# Reading a minibinder's interface with an excisionase family protein

The starting design is a 70-residue minibinder that lays two helices against an excisionase family DNA binding protein from Verrucomicrobiaceae. Every structure and binding outcome described here is computed, not measured.

Target sequence: MPPIRNIEPQNTMEHTEDRLISLAQAGERLSLSKRAIYRLIAKGDLPRPVKVGGATRLYASDITHYLVNLKSARK

Starting binder: FSERDEEALWEEFGDDFMRNYRRRVRLKRAAGSDRERRRIHQAFLRLIDRKYDVLEAEIARRRAASALAQ

The two are predicted to dock like this:
């Protein structure tokens, strides 16, 4: 069995379609500031954002995955 | 000083953030020990915090200047 979770279903808590969100929208979802979102990315707790037309974005599923990880770490 | 102007400052910050992020990934890949990787990582976190402080001060200064000009 794989020791990594890279073969699990992509974003099992999402629809089959994902969407891009702004870092402000990511902050709204987590009740965090844009600064806090950047800090999570820098720490490695959120993935590297993508640039679309010069705008910095995360996938909505990135936030969902982060929440799942928080719940798992709450031991 | 408009919402559009503030957004442009944030996009500039984001571009710089990504350059530093990519640089630190390269440095960590080239590091010879976990101690060195941790050191590089912590330096990155401190750098980003300093850059954020500068950005917030600039936004605050521009907002204050705009309010006085009205």
């Amino acid at each position: 069995m794989p020791p990594i979770r890279n073969i699990e279903p992509q974003n099992t808590m999402e629809h089959t379609e994902d969407r891009l969100i702004s870092l402000a929208q990511a902050g709204e979802r987590l009740s965090l500031s844009k600064r806090a979102i950047y800090r999570l990315i820098a720490k490695g707790d959120l993935p590297r954002p993508v640039k679309v037309g010069g705008a910095t974005r995360l996938y909505a599923s990135d936030i969902t995955h982060y929440l799942v990880n928080l719940k798992s770490a709450r031991k | 000083f408009s919402e559009r102007d503030e957004e442009a400052l944030w996009e500039e910050f984001g571009d710089d953030f990504m350059r530093n992020y990519r640089r630190r990934v390269r440095l960590k890949r080239a590091a010879g020990s976990d101690r060195e990787r941790r050191r590089i990582h912590q330096a990155f976190l401190r750098l980003i915090d300093r850059k954020y402080d500068v950005l917030e001060a600039e936004i605050a200064r521009r907002r204050a200047a705009s309010a006085l000009a009205q």

On the binder's first helix, Trp10, Phe13, Phe17, Met18 and Tyr21 cover a target surface that includes Tyr38, Ile41 and Arg48, while Glu11 and Asp15 pair with the target's Lys51. The second helix rests on the target's Ala42 and Lys43 and offers acidic side chains to its Arg35 and Arg39.

Each variant mutates the binder and is compared with the reference, the best design so far.

## D53W

What happens when Asp53, on the second helix, becomes tryptophan?

Result: The ranking is about the same. Asp53 forms a salt bridge with the target's Arg35, whereas tryptophan finds no steady partner. The binder's Glu56 also loses its bridge to Arg35, so these pairings appear dispensable here. The starting design remains the reference.

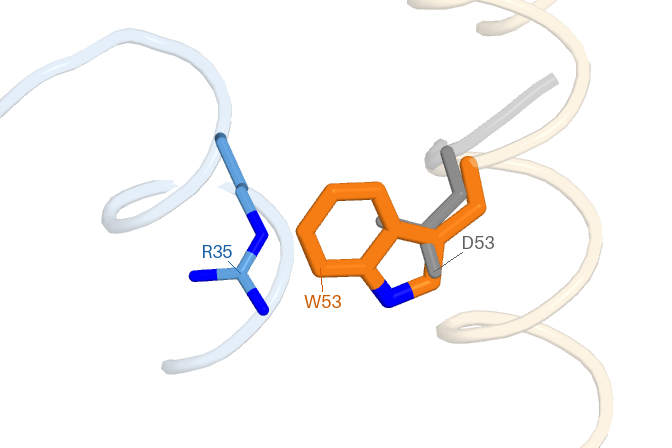
D53W near the target's Arg35, with the old side chain gray, the new one orange and target residues blue. Throughout, dashed lines are the polar contacts of just the one model drawn; the text goes by what most predictions agree on, which may be fewer bonds.

## L45N

How does asparagine fare in place of the second helix's Leu45?

Result: Predicted binding is weaker. Leucine packs against the target's Ala42 and Lys43, which the shorter, polar asparagine only grazes. The spot probably needs a nonpolar side chain with enough reach.

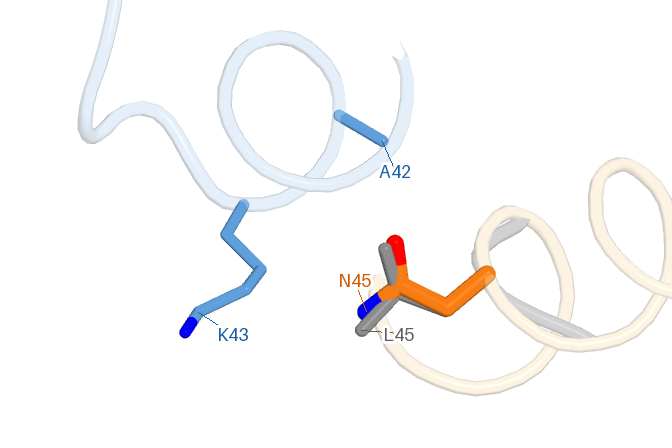
L45N beside the target's Ala42 and Lys43.

## F17M

Can methionine stand in for Phe17 on the first helix?

Result: The variant ranks lower. The phenyl ring spans the target's Tyr38, Ile41 and Ala42, but methionine holds only Tyr38, and neighboring contacts rearrange. A flexible chain seems a poor substitute for a broad, flat ring.

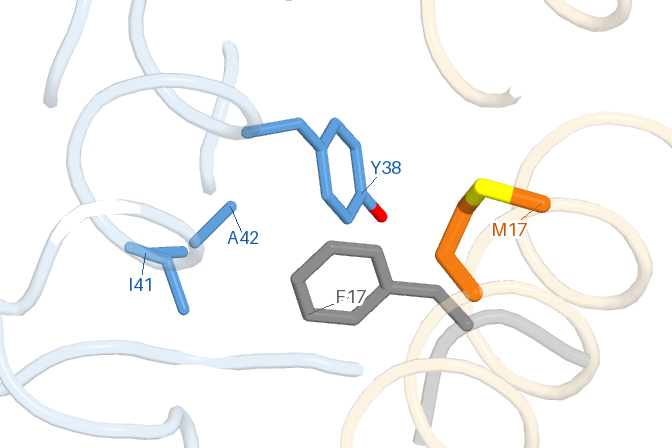
F17M with the target's Tyr38, Ile41 and Ala42.

## D49G

What if Asp49, on the second helix, becomes glycine?

Result: This weakens predicted binding. Salt bridges to the target's Arg35 and Arg39 give way to a faint touch on Arg35. Lost charge pairing is a likely cause, and glycine may also loosen the helix.

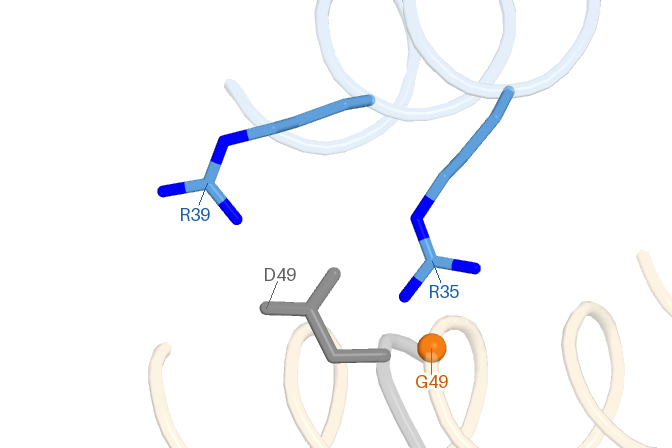
D49G facing the target's Arg35 and Arg39.

## Y21R

How does arginine do in place of the first helix's Tyr21?

Result: It ranks lower. Tyrosine lies against the target's Ile41 and Arg48. Arginine keeps the Arg48 contact, loses Ile41 and brings like charges together, which may be costly in this particular design.

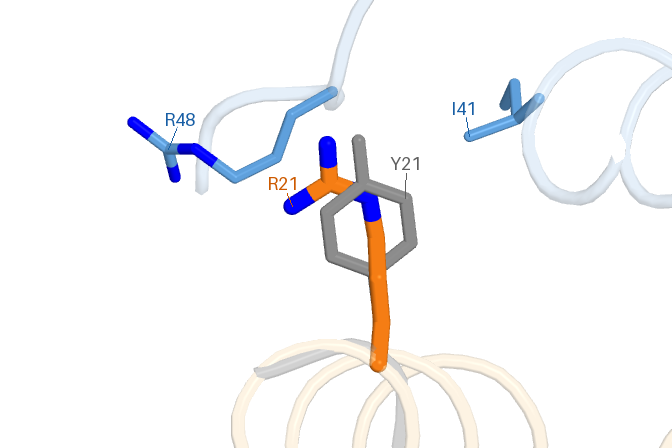
Y21R next to the target's Ile41 and Arg48.

## G14L

What does leucine do at Gly14, in the first helix?

Result: Predicted binding is much weaker. Glycine only brushes the target's Tyr38 and Thr56, while leucine packs against them and Leu23. However, the binder's Tyr21 leaves Ile41, and its Leu45 leaves Ala42 and Lys43. The added bulk probably keeps the helices from seating well.

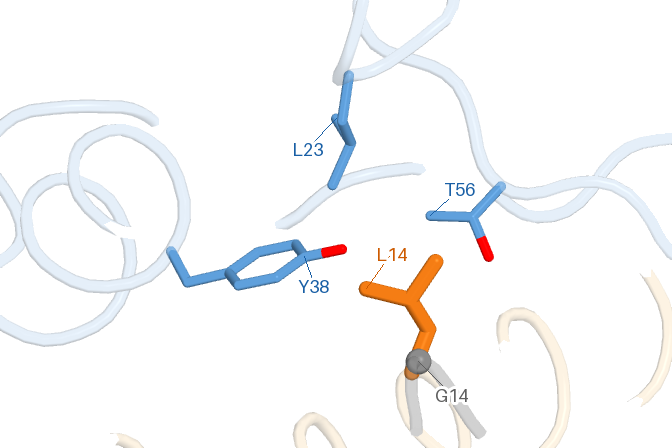
G14L among the target's Leu23, Tyr38 and Thr56.

## F17G

What follows from replacing Phe17 with glycine?

Result: The design ranks lower. Of the ring's contacts, only a trace with the target's Ala42 remains. The binder shifts position, and its Asp15 loses the salt bridge to Lys51, suggesting that the ring helps hold the first helix in place.

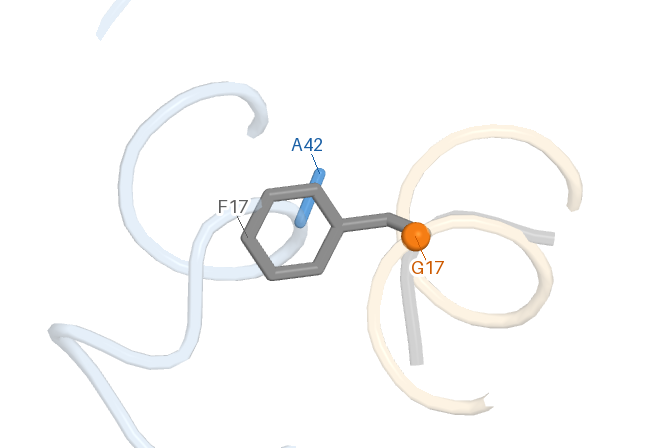
F17G near the target's Ala42, with the old binder laid onto the new pose.

## G14Y

How does tyrosine fare at position 14?

Result: The variant ranks far lower. Unlike glycine, tyrosine presses on the target's Tyr38, Pro49, Lys51 and Thr56, and hydrogen bonds to the Pro49 backbone. Meanwhile the binder's Met18 loses Pro49 and its Tyr21 loses Ile41. As with leucine, new contacts seem to displace better ones.

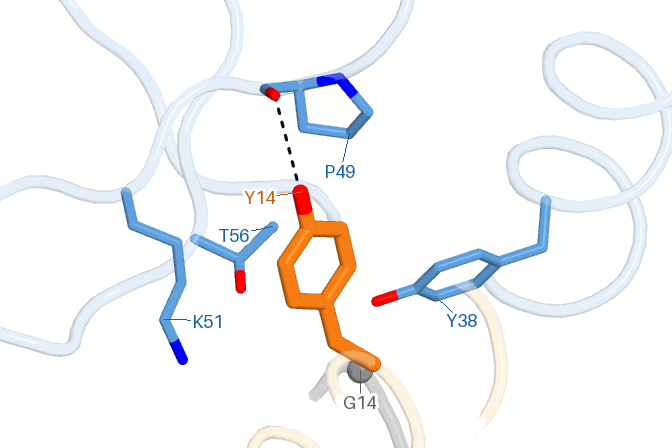
G14Y with the target's Tyr38, Pro49, Lys51 and Thr56.

## D34P

What if Asp34, early in the binder's second helix, becomes proline?

Result: Predicted binding is stronger. Neither residue makes steady contact with the target. Elsewhere, the binder's Tyr52 gains the target's Lys34 and its Trp10 loses Tyr38. Proline often suits a helix's first turn, so a steadier backbone is a possible explanation. D34P is carried forward as the new reference.

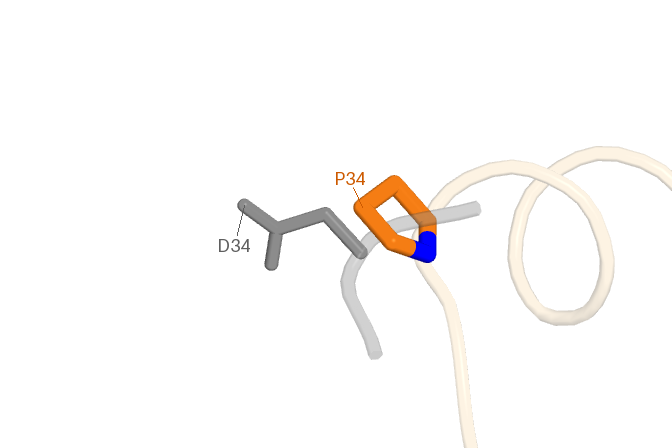
D34P, with no target residue close enough to be drawn.

## F44Y

What does a hydroxyl do when added to the second helix's Phe44?

Result: The ranking drops sharply. Either ring packs on the target's Ala42, and the small changes elsewhere do not explain the fall. The hydroxyl may sit where it cannot find a hydrogen-bond partner.

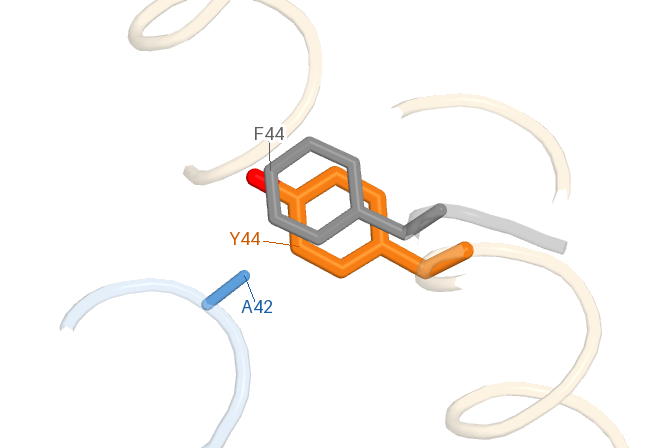
F44Y against the target's Ala42.

## Y21N

Can asparagine take over from Tyr21?

Result: Predicted binding becomes far weaker. Asparagine gives up the target's Ile41 and scarcely reaches Arg48. A new salt bridge from the binder's Glu7 to the target's Lys34 does not make up the difference. The side chain is probably too short to cover this surface.

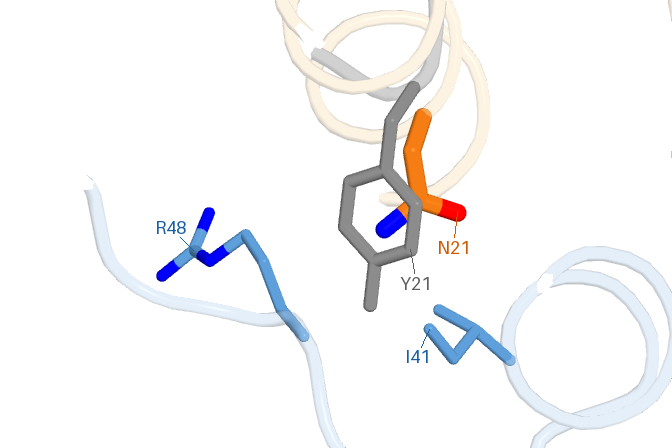
Y21N with the target's Ile41 and Arg48.

## L27R

What happens when Leu27, late in the first helix, becomes arginine?

Result: This variant ranks much lower. Neither side chain holds a contact with the target, so the interface offers no clear explanation. Leucine may support the binder's own fold, or another positive charge may be unwelcome in an already basic stretch.

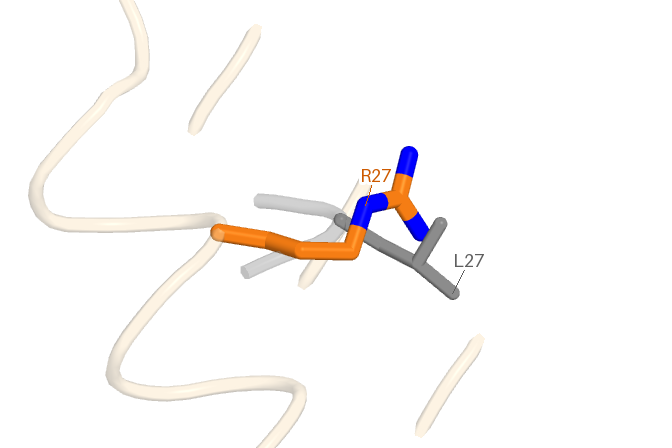
L27R, with no target residue near enough to show.

## Y21W

How does tryptophan compare with tyrosine at position 21?

Result: Predicted binding weakens greatly. Tryptophan stays on the target's Arg48 but misses Ile41. Aromatic character alone is apparently insufficient, and the larger, rigid ring may fit the space poorly.

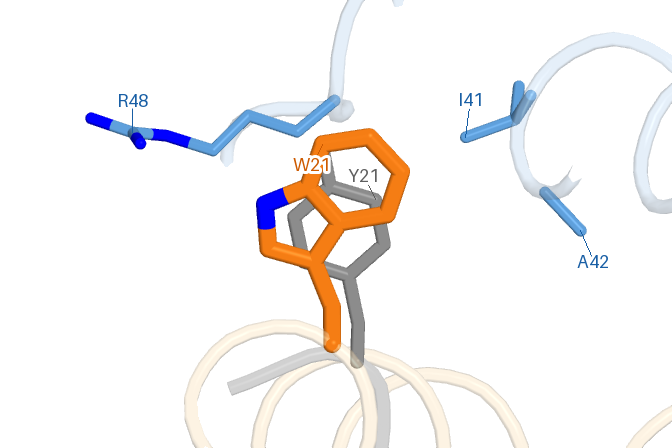
Y21W near the target's Ile41, Ala42 and Arg48.

## H41D

What if the second helix's His41 becomes aspartate?

Result: The ranking hardly moves. Histidine leans on the target's Lys43, while aspartate makes no steady contact despite its complementary charge. This contact seems to matter little, and the reference stands.

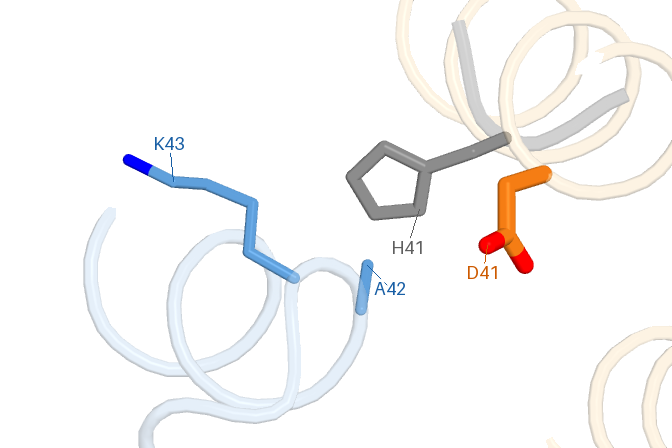
H41D beside the target's Ala42 and Lys43.

## Y52F

What does removing the hydroxyl from Tyr52, on the second helix, do?

Result: Predicted binding is essentially unchanged. Tyrosine packs on the target's Lys34 and Arg35 and hydrogen bonds to the Arg35 backbone. Phenylalanine lacks that bond and packs on Arg35 and Tyr38, so the hydroxyl looks optional. The mutation is not kept.

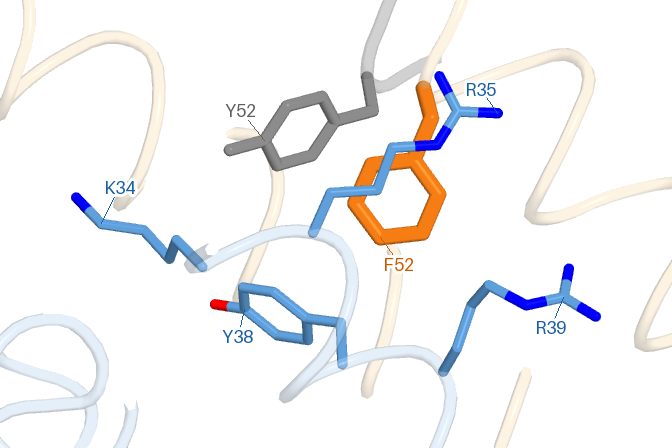
Y52F with the target's Lys34, Arg35, Tyr38 and Arg39.

## M18F

How does phenylalanine fare in place of the first helix's Met18?

Result: The design ranks far lower. Phenylalanine keeps methionine's contacts with the target's Arg48 and Pro49 and adds Tyr38 and Thr56. Bulky residues at position 14 press on those same spots, which suggests crowding here too.

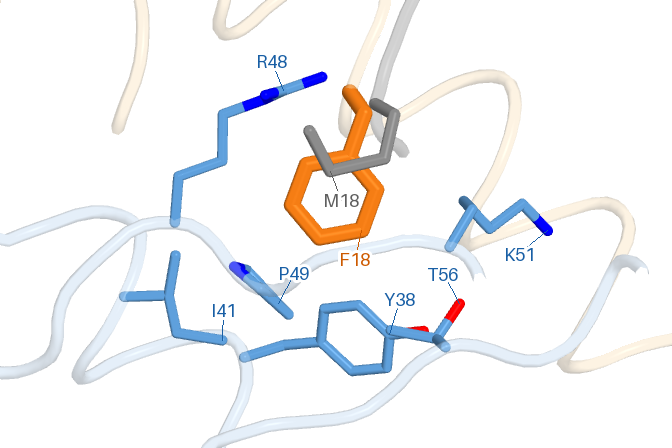
M18F among the target's Tyr38, Ile41, Arg48, Pro49, Lys51 and Thr56.

## Y52L

What happens with leucine at position 52?

Result: The variant ranks higher. Leucine keeps tyrosine's packing on the target's Arg35, without the Lys34 contact or backbone hydrogen bond. The binder's Glu56 now packs on Arg35 too, though Asp49 loses its bridge to it. Trp10 regains Tyr38 and Glu11 bonds to Thr56, but both also happen with Y52F, so leucine's compact fit is the likelier cause. Y52L joins D34P in the reference.

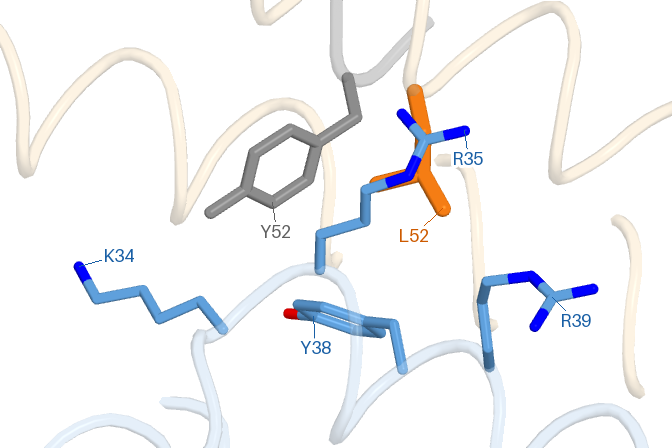
Y52L with the target's Lys34, Arg35, Tyr38 and Arg39.

## Y21R with D34P and Y52L in place

How does arginine at position 21 fare in this background?

Result: It ranks about level with the reference. As before, arginine loses the target's Ile41 and packs on Arg48 despite their like charges. The contacts do not explain why the earlier penalty disappears, but losing Ile41 evidently need not be costly. Tyr21 stays.

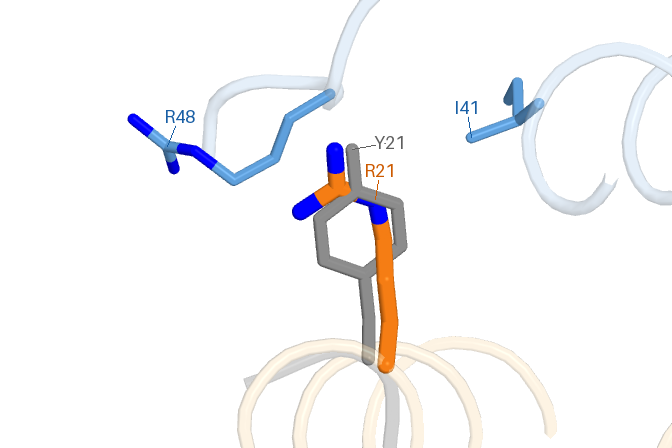
Y21R alongside the target's Ile41 and Arg48.

## The final design

The best design carries D34P/Y52L. It ranks far higher than the start, and its interface is predicted with confidence.

Final binder: FSERDEEALWEEFGDDFMRNYRRRVRLKRAAGSPRERRRIHQAFLRLIDRKLDVLEAEIARRRAASALAQ

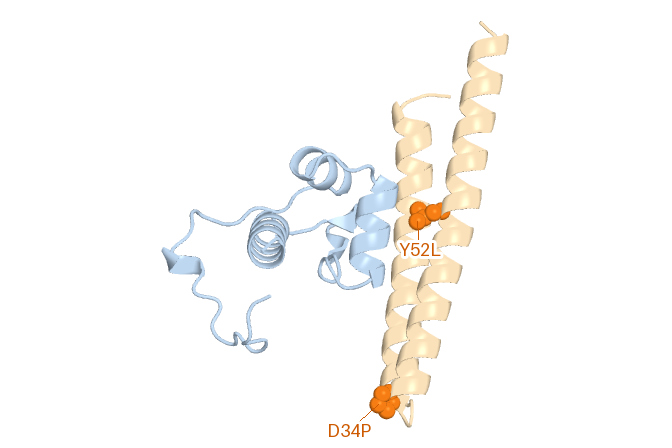
The final complex, with the target pale blue, the binder pale orange and the side chains that differ from the start as orange spheres.

## What this target wants

The predictions favor closely fitted nonpolar side chains around the target's Tyr38, Ile41 and Ala42: phenylalanine at binder positions 17 and 44, and leucine at 45. Flexible Met18 suits the Arg48 and Pro49 loop. Tyrosine is the safest choice at 21, with arginine matching it only in the final background.

Against the target's Arg35, the predictions prefer compact leucine to an aromatic ring at binder position 52. They favor keeping Asp49, which pairs with Arg39, while Asp53 and His41 tolerate the replacements tried. The binder's Trp10 and Phe13 on Tyr38, and its Glu11 and Asp15 on Lys51, also line the final interface, though none is tested directly. Away from the target, Pro34 and Leu27 are favored.

The changes to avoid are bulk at Gly14, a ring at 18, a hydroxyl at 44, asparagine or tryptophan at 21, and arginine at 27. In these models, adding contacts is no substitute for letting both helices sit comfortably.